The target was a putative pterin-4-alpha-carbinolamine dehydratase from Acidobacteriota.

Target sequence: MNGALNQLERIKLSEQQIKERLLAHPGWCVCEGSLRKRFAFANFAESLDFVNRVGAAAEAADHHPDIKFGWGFAEFELTTHDRGGITDFDLYLAGKIDALAASR

Starting nanobody, numbered sequentially along the chain: EVQLVESGGGVVQPGGSLRLSCAASGFTFSSYFMYWYRQAAGIERELIASIALSGSTHYADSVKGRFTISRDNSENTMYLQMNSLRAEDTGLYYCVKGLGAGGATIYGGAGFHWGQGTLVTVSS

Predicted starting complex, target first:
Amino acid sequence: MNGALNQLERIKLSEQQIKERLLAHPGWCVCEGSLRKRFAFANFAESLDFVNRVGAAAEAADHHPDIKFGWGFAEFELTTHDRGGITDFDLYLAGKIDALAASR
Amino acid sequence: EVQLVESGGGVVQPGGSLRLSCAASGFTFSSYFMYWYRQAAGIERELIASIALSGSTHYADSVKGRFTISRDNSENTMYLQMNSLRAEDTGLYYCVKGLGAGGATIYGGAGFHWGQGTLVTVSS
């Protein structure tokens, strides 16, 4: 967790801005004003471990996804509700989630 | 109501040791991930250690080899043994409840709960 978050503006991004940002975030889609991505795991223990790692990162950043998880899967939705859309804070956390997934 | 009460903080010289405790109540302790975070003045809070339901642990590189997280499910208590303390370990140490067994839909940060913290000061 770090100073990169301090450089971000909490401003709703345009559709074009989101499209440009998503070039660096493969597998994330824009669904009804949120970023969404689903991950697969071998079992429930791996899903729970991953969700907790993501949760810990979200707590450190004070920016949180909505999470659905269960046996063999975890799905994350990111949006900035008080801005009515996606901000760079959402993309920051999407990057953190991807990094955590790559290190498993 | 989830309650997390940290204790064991204090003033210690560099190279010294402290053991922090977190007494937990209001939930099935053995079914949840637990964490220690710390926050130094002017710095964002840092995840320093985690312990899973299984007892598996993870540590931040800054504390690996010096700190040991553990849990006693029969006493609903989590511990942090801190050895070879350095001035940079100074800060407020928080016990944090994570997510548990059973799967779910979690909105925002609803599953995480924070204690009030216990202060650790490492100074000569």

All structures and binding effects described here were computed and would need to be confirmed by experiment.

## Mutant 1: A52F + A101V

Two binder alanines, in CDR2 and CDR3, were enlarged. Their original contacts were unknown because the starting design could not be placed reliably on the target. Against that initial lead, predicted binding was weaker. The mutant's placement was also uncertain, so no contact explained the decline.

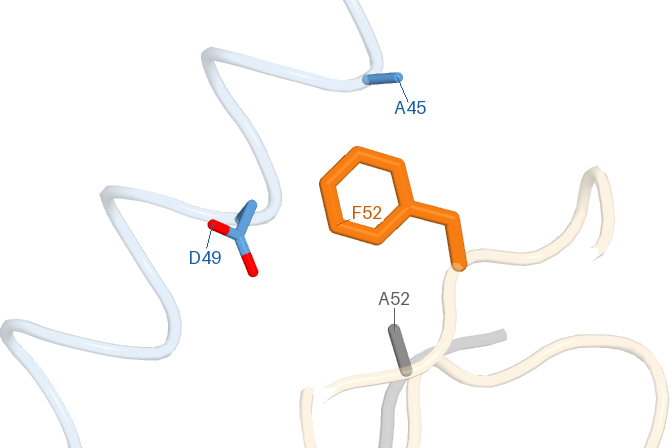
A52F near target Ala45 and Asp49, with the old side chain gray, the new one orange and target residues blue. Only one of the repeated predictions is pictured each time, with dashes for its possible hydrogen bonds; a bond that most other predictions lack is treated as absent in the text.

## Mutant 2: G109L

Binder Gly109 in CDR3, which had no assignable partner, became leucine. The substitution reduced predicted affinity. The added hydrophobic side chain yielded no dependable binding mode, and the cause remained unclear.

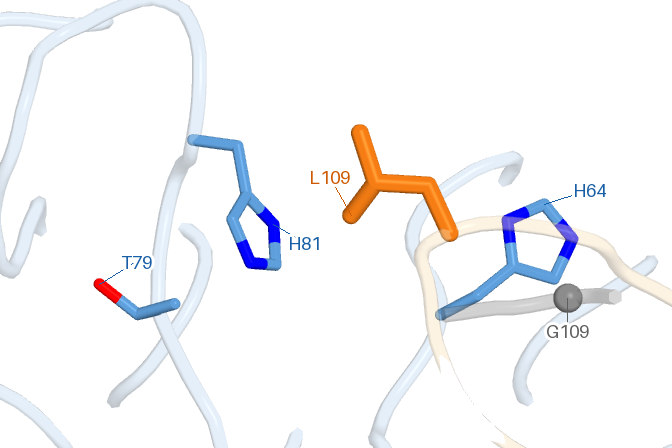
G109L near target His64, Thr79 and His81, with the old binder overlaid on the new pose.

## Mutant 3: F112H

Binder Phe112 in CDR3, also without defined contacts, became the smaller, more polar histidine. The computed verdict was unfavorable. The complex remained too uncertain to interpret.

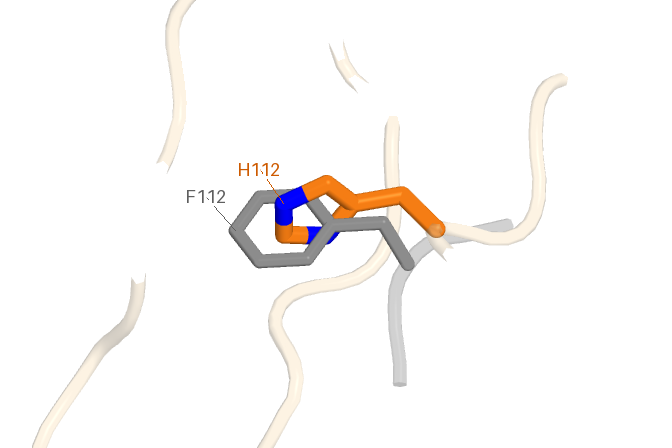
F112H, with the old binder overlaid on the new pose and no target residue close enough to draw.

## Mutant 4: L99Q

Binder Leu99 in CDR3, whose partners were unresolved, became polar glutamine. With L99Q installed, the nanobody was expected to be an inferior binder. No trustworthy pose emerged to explain this, and the starting design remained the current lead.

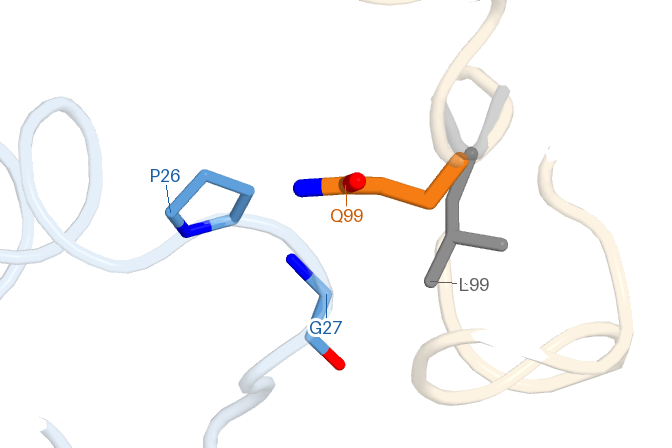
L99Q near target Pro26 and Gly27, with the old binder overlaid on the new pose.

## Mutant 5: A104G + G109R

These mutations removed a methyl group and added a positive charge at two CDR3 positions with no established contacts. Relative to the current lead, predicted binding was stronger, and both were carried forward.

A defined pose appeared. Binder Arg109 formed a salt bridge with target Asp62 and lay against His64, while binder Gly104 shared a main-chain hydrogen bond with target Phe69. Charge pairing and a more flexible backbone may each have helped seat CDR3, but their effects were not separated.

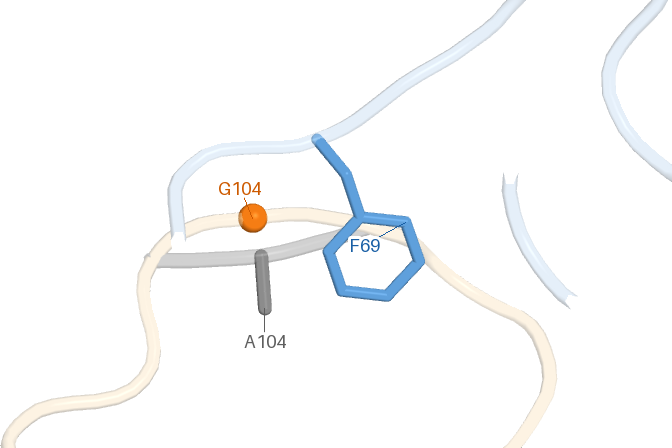
A104G beside target Phe69.

## Mutant 6: G103S

Binder Gly103 in CDR3, which only grazed target Phe44 and Phe69, became serine. The substitution enhanced predicted affinity and was retained.

Ser103 rested against target Phe69. Binder Ala101 gained contact with target Phe44, and binder Ile106 with target Ile67 and Phe69, although binder Gly104 lost its hydrogen bond. Serine, being less flexible than glycine, may have favored a loop shape that covered more of this hydrophobic surface.

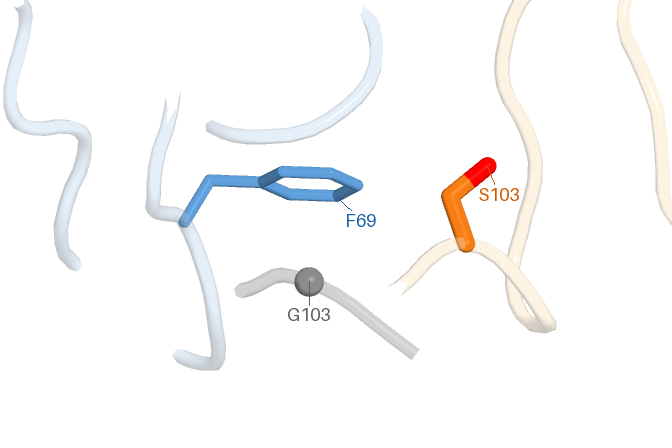
G103S beside target Phe69, with the old binder overlaid on the new pose.

## Mutant 7: L99I

Binder Leu99 contacted target helix residues Val51 and Asn52, with a backbone hydrogen bond to the latter. For its replacement by isoleucine, the computed verdict was favorable, and the mutant became the current lead.

Ile99 kept those interactions and also reached target Phe69, which binder Ile106 no longer touched. Branching closer to the backbone probably suited the space between the target's helix and strand.

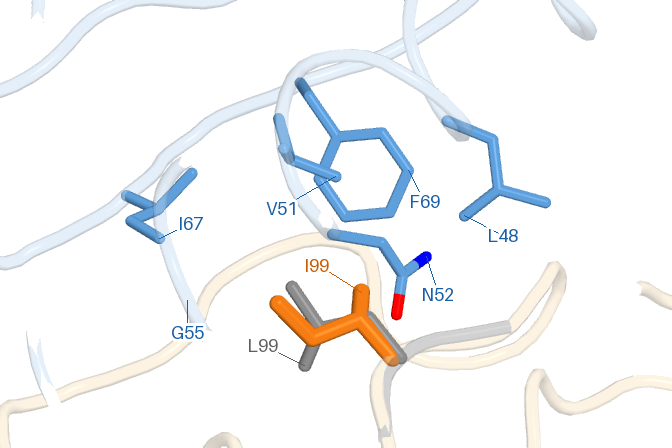
L99I among target Leu48, Val51, Asn52, Gly55, Ile67 and Phe69.

## Mutant 8: F33G + I99L

Binder Phe33 in CDR1, which covered target Leu48, Asp49 and Asn52, became glycine. Binder Ile99, which touched target Val51, Asn52 and Phe69, reverted to leucine. With both installed, the nanobody was predicted to be a far inferior binder.

It could no longer be positioned reliably. Because Leu99 had supported a defined pose in mutant 6, removal of the aromatic ring was the likelier cause.

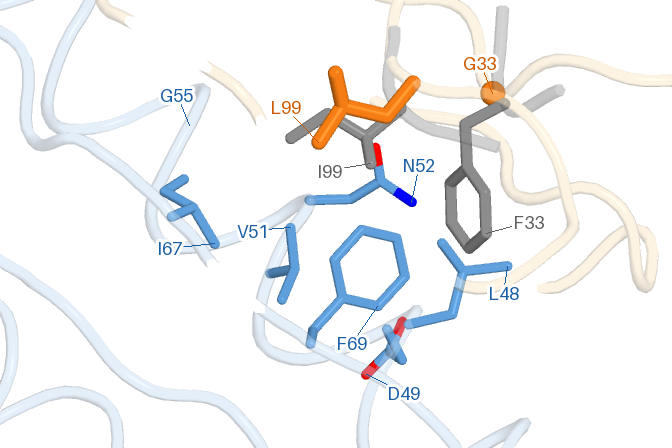
F33G + I99L with target Leu48, Asp49, Val51, Asn52, Gly55, Ile67 and Phe69.

## Mutant 9: G104Y + R109T

Binder Gly104, in marginal contact with target Ile67 and Phe69, became tyrosine. Binder Arg109, the partner of target Asp62 and His64, became threonine. Compared with the current lead, modelled binding was much weaker.

Tyr104 met target Phe44 and formed a main-chain hydrogen bond with Phe69. Thr109 still touched target His64 but could not form the salt bridge. That loss may have outweighed the gains, although neither mutation was tested alone.

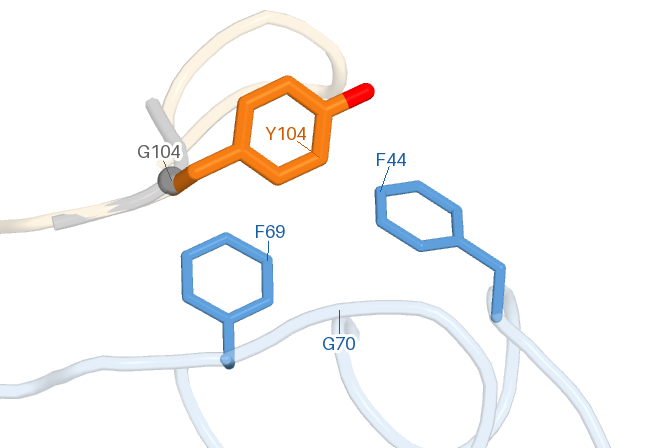
G104Y near target Phe44, Phe69 and Gly70.

## Mutant 10: F33S

Serine replaced binder Phe33, whose ring lay across target Leu48, Asp49 and Asn52. The substitution sharply reduced predicted affinity. As with glycine, the binding mode became uncertain, suggesting that a small side chain could not replace the ring's broad contact with the helix.

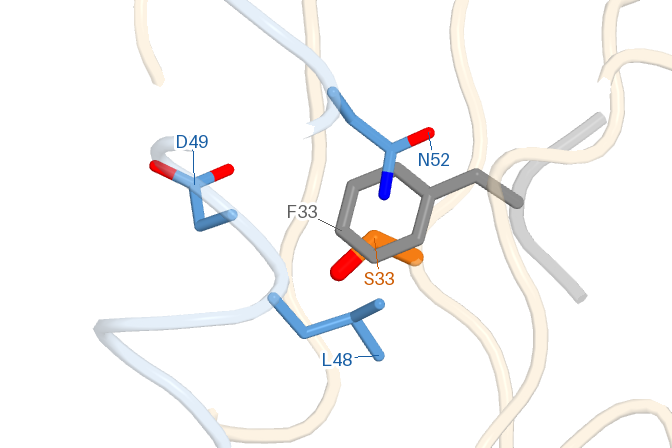
F33S near target Leu48, Asp49 and Asn52.

## Mutant 11: F112E

Binder Phe112, which in the current lead sat against target Gly55, Ala56 and Glu59, became glutamate. The computed verdict was strongly unfavorable, and no reliable pose remained. The target's small glycine and alanine probably offered a flat surface for a ring, whereas a carboxylate there would be partly buried and repelled by Glu59.

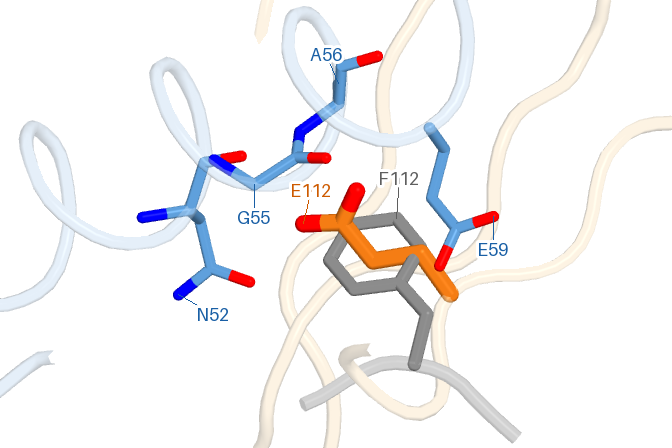
F112E near target Asn52, Gly55, Ala56 and Glu59.

## Mutant 12: I106Y + G108K

Two CDR3 residues along the target strand were enlarged. Binder Ile106 had lain against target Ile67 and paired with its backbone, while binder Gly108 had made a backbone hydrogen bond to target Asp66. With tyrosine and lysine installed, the nanobody was expected to be an inferior binder.

Tyr106 hydrogen-bonded to target Asp66 and contacted it and Lys68, while Lys108 only brushed target Pro65 and Asp66. Binder Thr105 and Tyr107 now paired with the backbones of target Phe69 and Ile67, respectively. This apparent shift in register may have been costly, since binder Arg109 lost its salt bridge and binder Ser103 its contact with target Phe69.

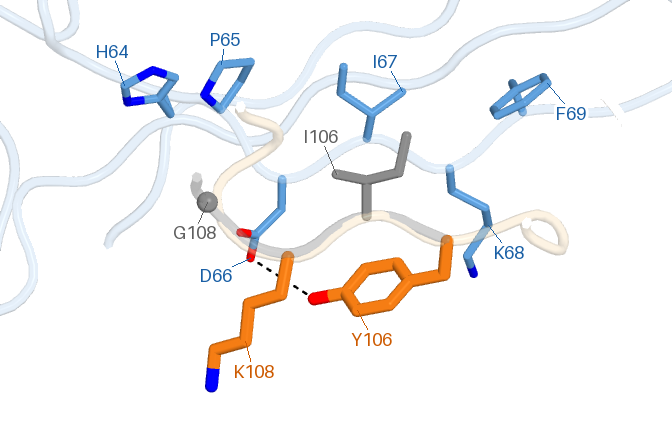
I106Y + G108K along target His64, Pro65, Asp66, Ile67, Lys68 and Phe69.

## Mutant 13: G100Y + I106H

Binder Gly100 in CDR3, which lightly touched target Leu48 and Phe69, became tyrosine. Binder Ile106, the partner of target Ile67, became histidine. Against the current lead, predicted binding was far weaker. The pose was no longer credible, possibly because of crowding at position 100, lost hydrophobic contact at 106, or both.

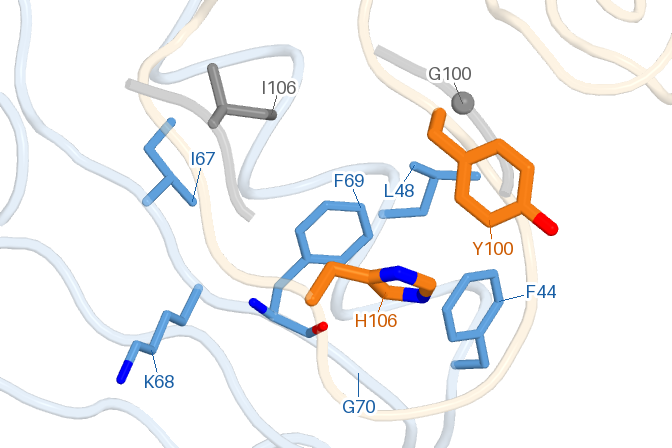
G100Y + I106H overlaid on the earlier pose, with target Phe44, Leu48, Ile67, Lys68, Phe69 and Gly70.

## Mutant 14: S103D + R109Y

Binder Ser103, adjoining target Phe69, became aspartate, and binder Arg109, engaging target Asp62 and His64, became tyrosine. The substitutions greatly reduced predicted affinity.

Asp103 and Tyr109 kept the contacts with target Phe69 and His64, but the salt bridge disappeared. Target Asn52 lost its packing with binder Ile99, while its backbone gained a hydrogen bond with binder Tyr35. Either the missing charge pair or the new charge beside a hydrophobic ring could have contributed.

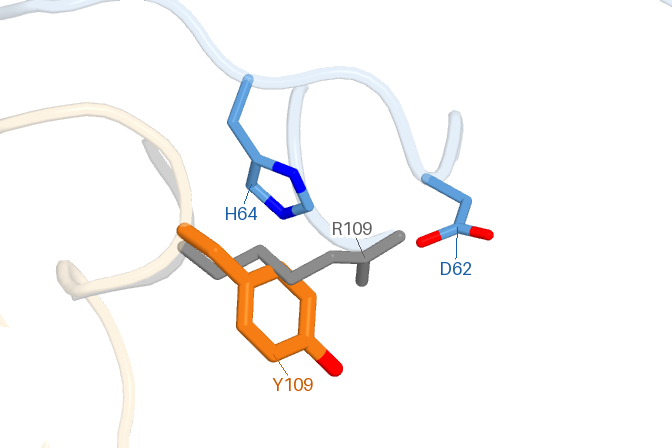
R109Y near target Asp62 and His64.

## Mutant 15: A101L + R109Y

Binder Ala101, which touched target Phe44, became leucine, and tyrosine again replaced binder Arg109 beside target Asp62 and His64. The computed verdict was strongly unfavorable.

Leu101 stayed against target Phe44 and Tyr109 against target His64, without the salt bridge. All three mutants that replaced Arg109 had fared much worse, which suggested that its charge mattered, although each carried a second mutation.

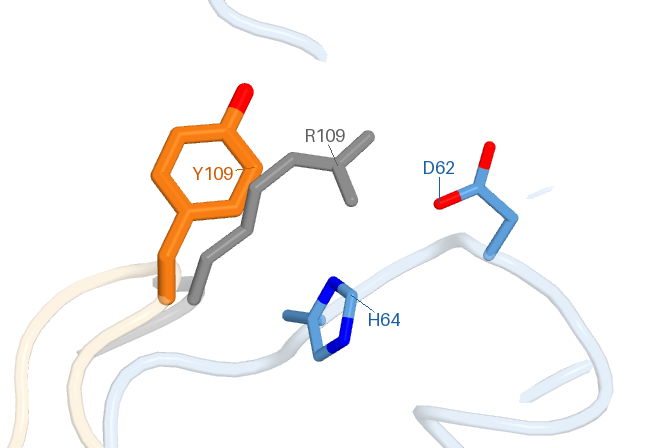
R109Y beside target Asp62 and His64.

## Mutant 16: G104F

Binder Gly104, which skimmed target Ile67 and Phe69, became phenylalanine. With G104F installed, the nanobody was predicted to be a roughly equivalent binder, and the current lead was kept.

Phe104 contacted target Phe44 and Phe69 and formed a main-chain hydrogen bond with the latter, but binder Ser103 lost its contact there. These changes may have cancelled out. Tolerance of a ring here also pointed toward R109T as the larger liability in mutant 9.

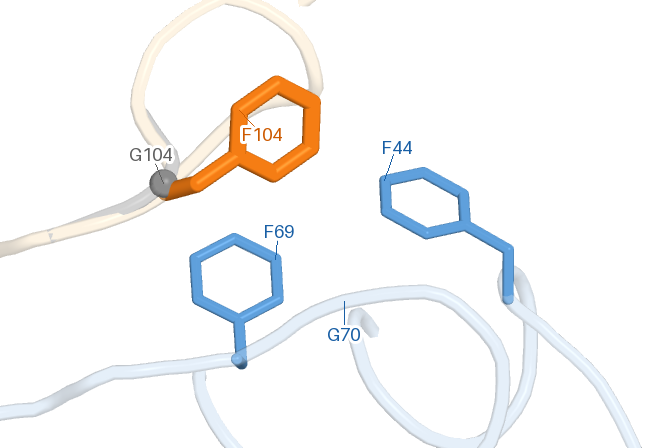
G104F near target Phe44, Phe69 and Gly70.

## Mutant 17: G100Q

Glutamine replaced binder Gly100, which had made minimal contact with target Leu48 and Phe69. Relative to the current lead, modelled binding was much weaker, and the nanobody had no dependable placement. Together with mutant 13, this suggested that the position needed glycine's small size or backbone freedom.

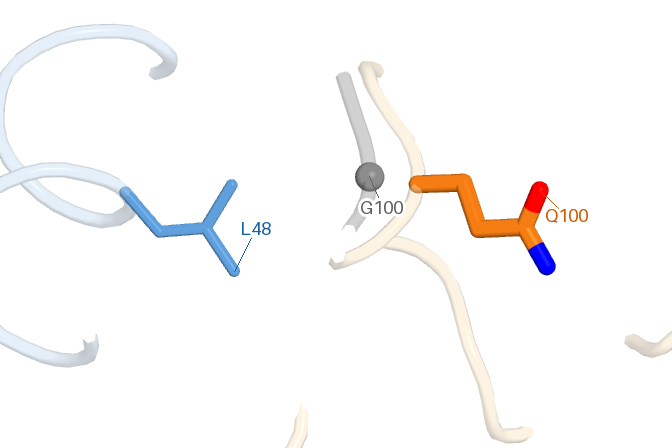
G100Q near target Leu48.

## Final design and target preferences

The best design was mutant 7, which carried L99I + G103S + A104G + G109R. It had a confidently modelled interface and was predicted to bind far better than the starting nanobody.

Final sequence: EVQLVESGGGVVQPGGSLRLSCAASGFTFSSYFMYWYRQAAGIERELIASIALSGSTHYADSVKGRFTISRDNSENTMYLQMNSLRAEDTGLYYCVKGIGAGSGTIYGRAGFHWGQGTLVTVSS

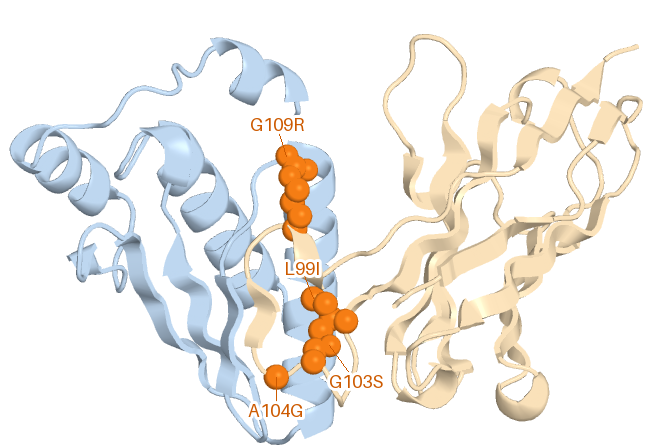
The final complex, with the target pale blue, the binder pale orange and side chains that differ from the start as orange spheres.

The predictions favored a binder that covered the target helix with nonpolar side chains: aromatic Phe33 over target Leu48, Asp49 and Asn52, aromatic Phe112 over target Gly55, Ala56 and Glu59, and branched Ile99 between target Val51 and Phe69. Binder Tyr35 and framework Trp114 added hydrogen bonds to target Asn52 and Glu59, respectively.

Along the neighboring strand, the favored CDR3 placed Ser103 against target Phe69 and used Ile106 and Gly108 for backbone hydrogen bonds to target Ile67 and Asp66. It then presented positively charged Arg109 to Asp62 in the target's loop. Binder position 104 accepted either glycine or phenylalanine.

The predictions argued against shrinking binder Phe33, making position 112 polar or acidic, and enlarging Gly100. Less directly, the double mutants argued against removing the charge at 109 or adding bulk at 106 and 108.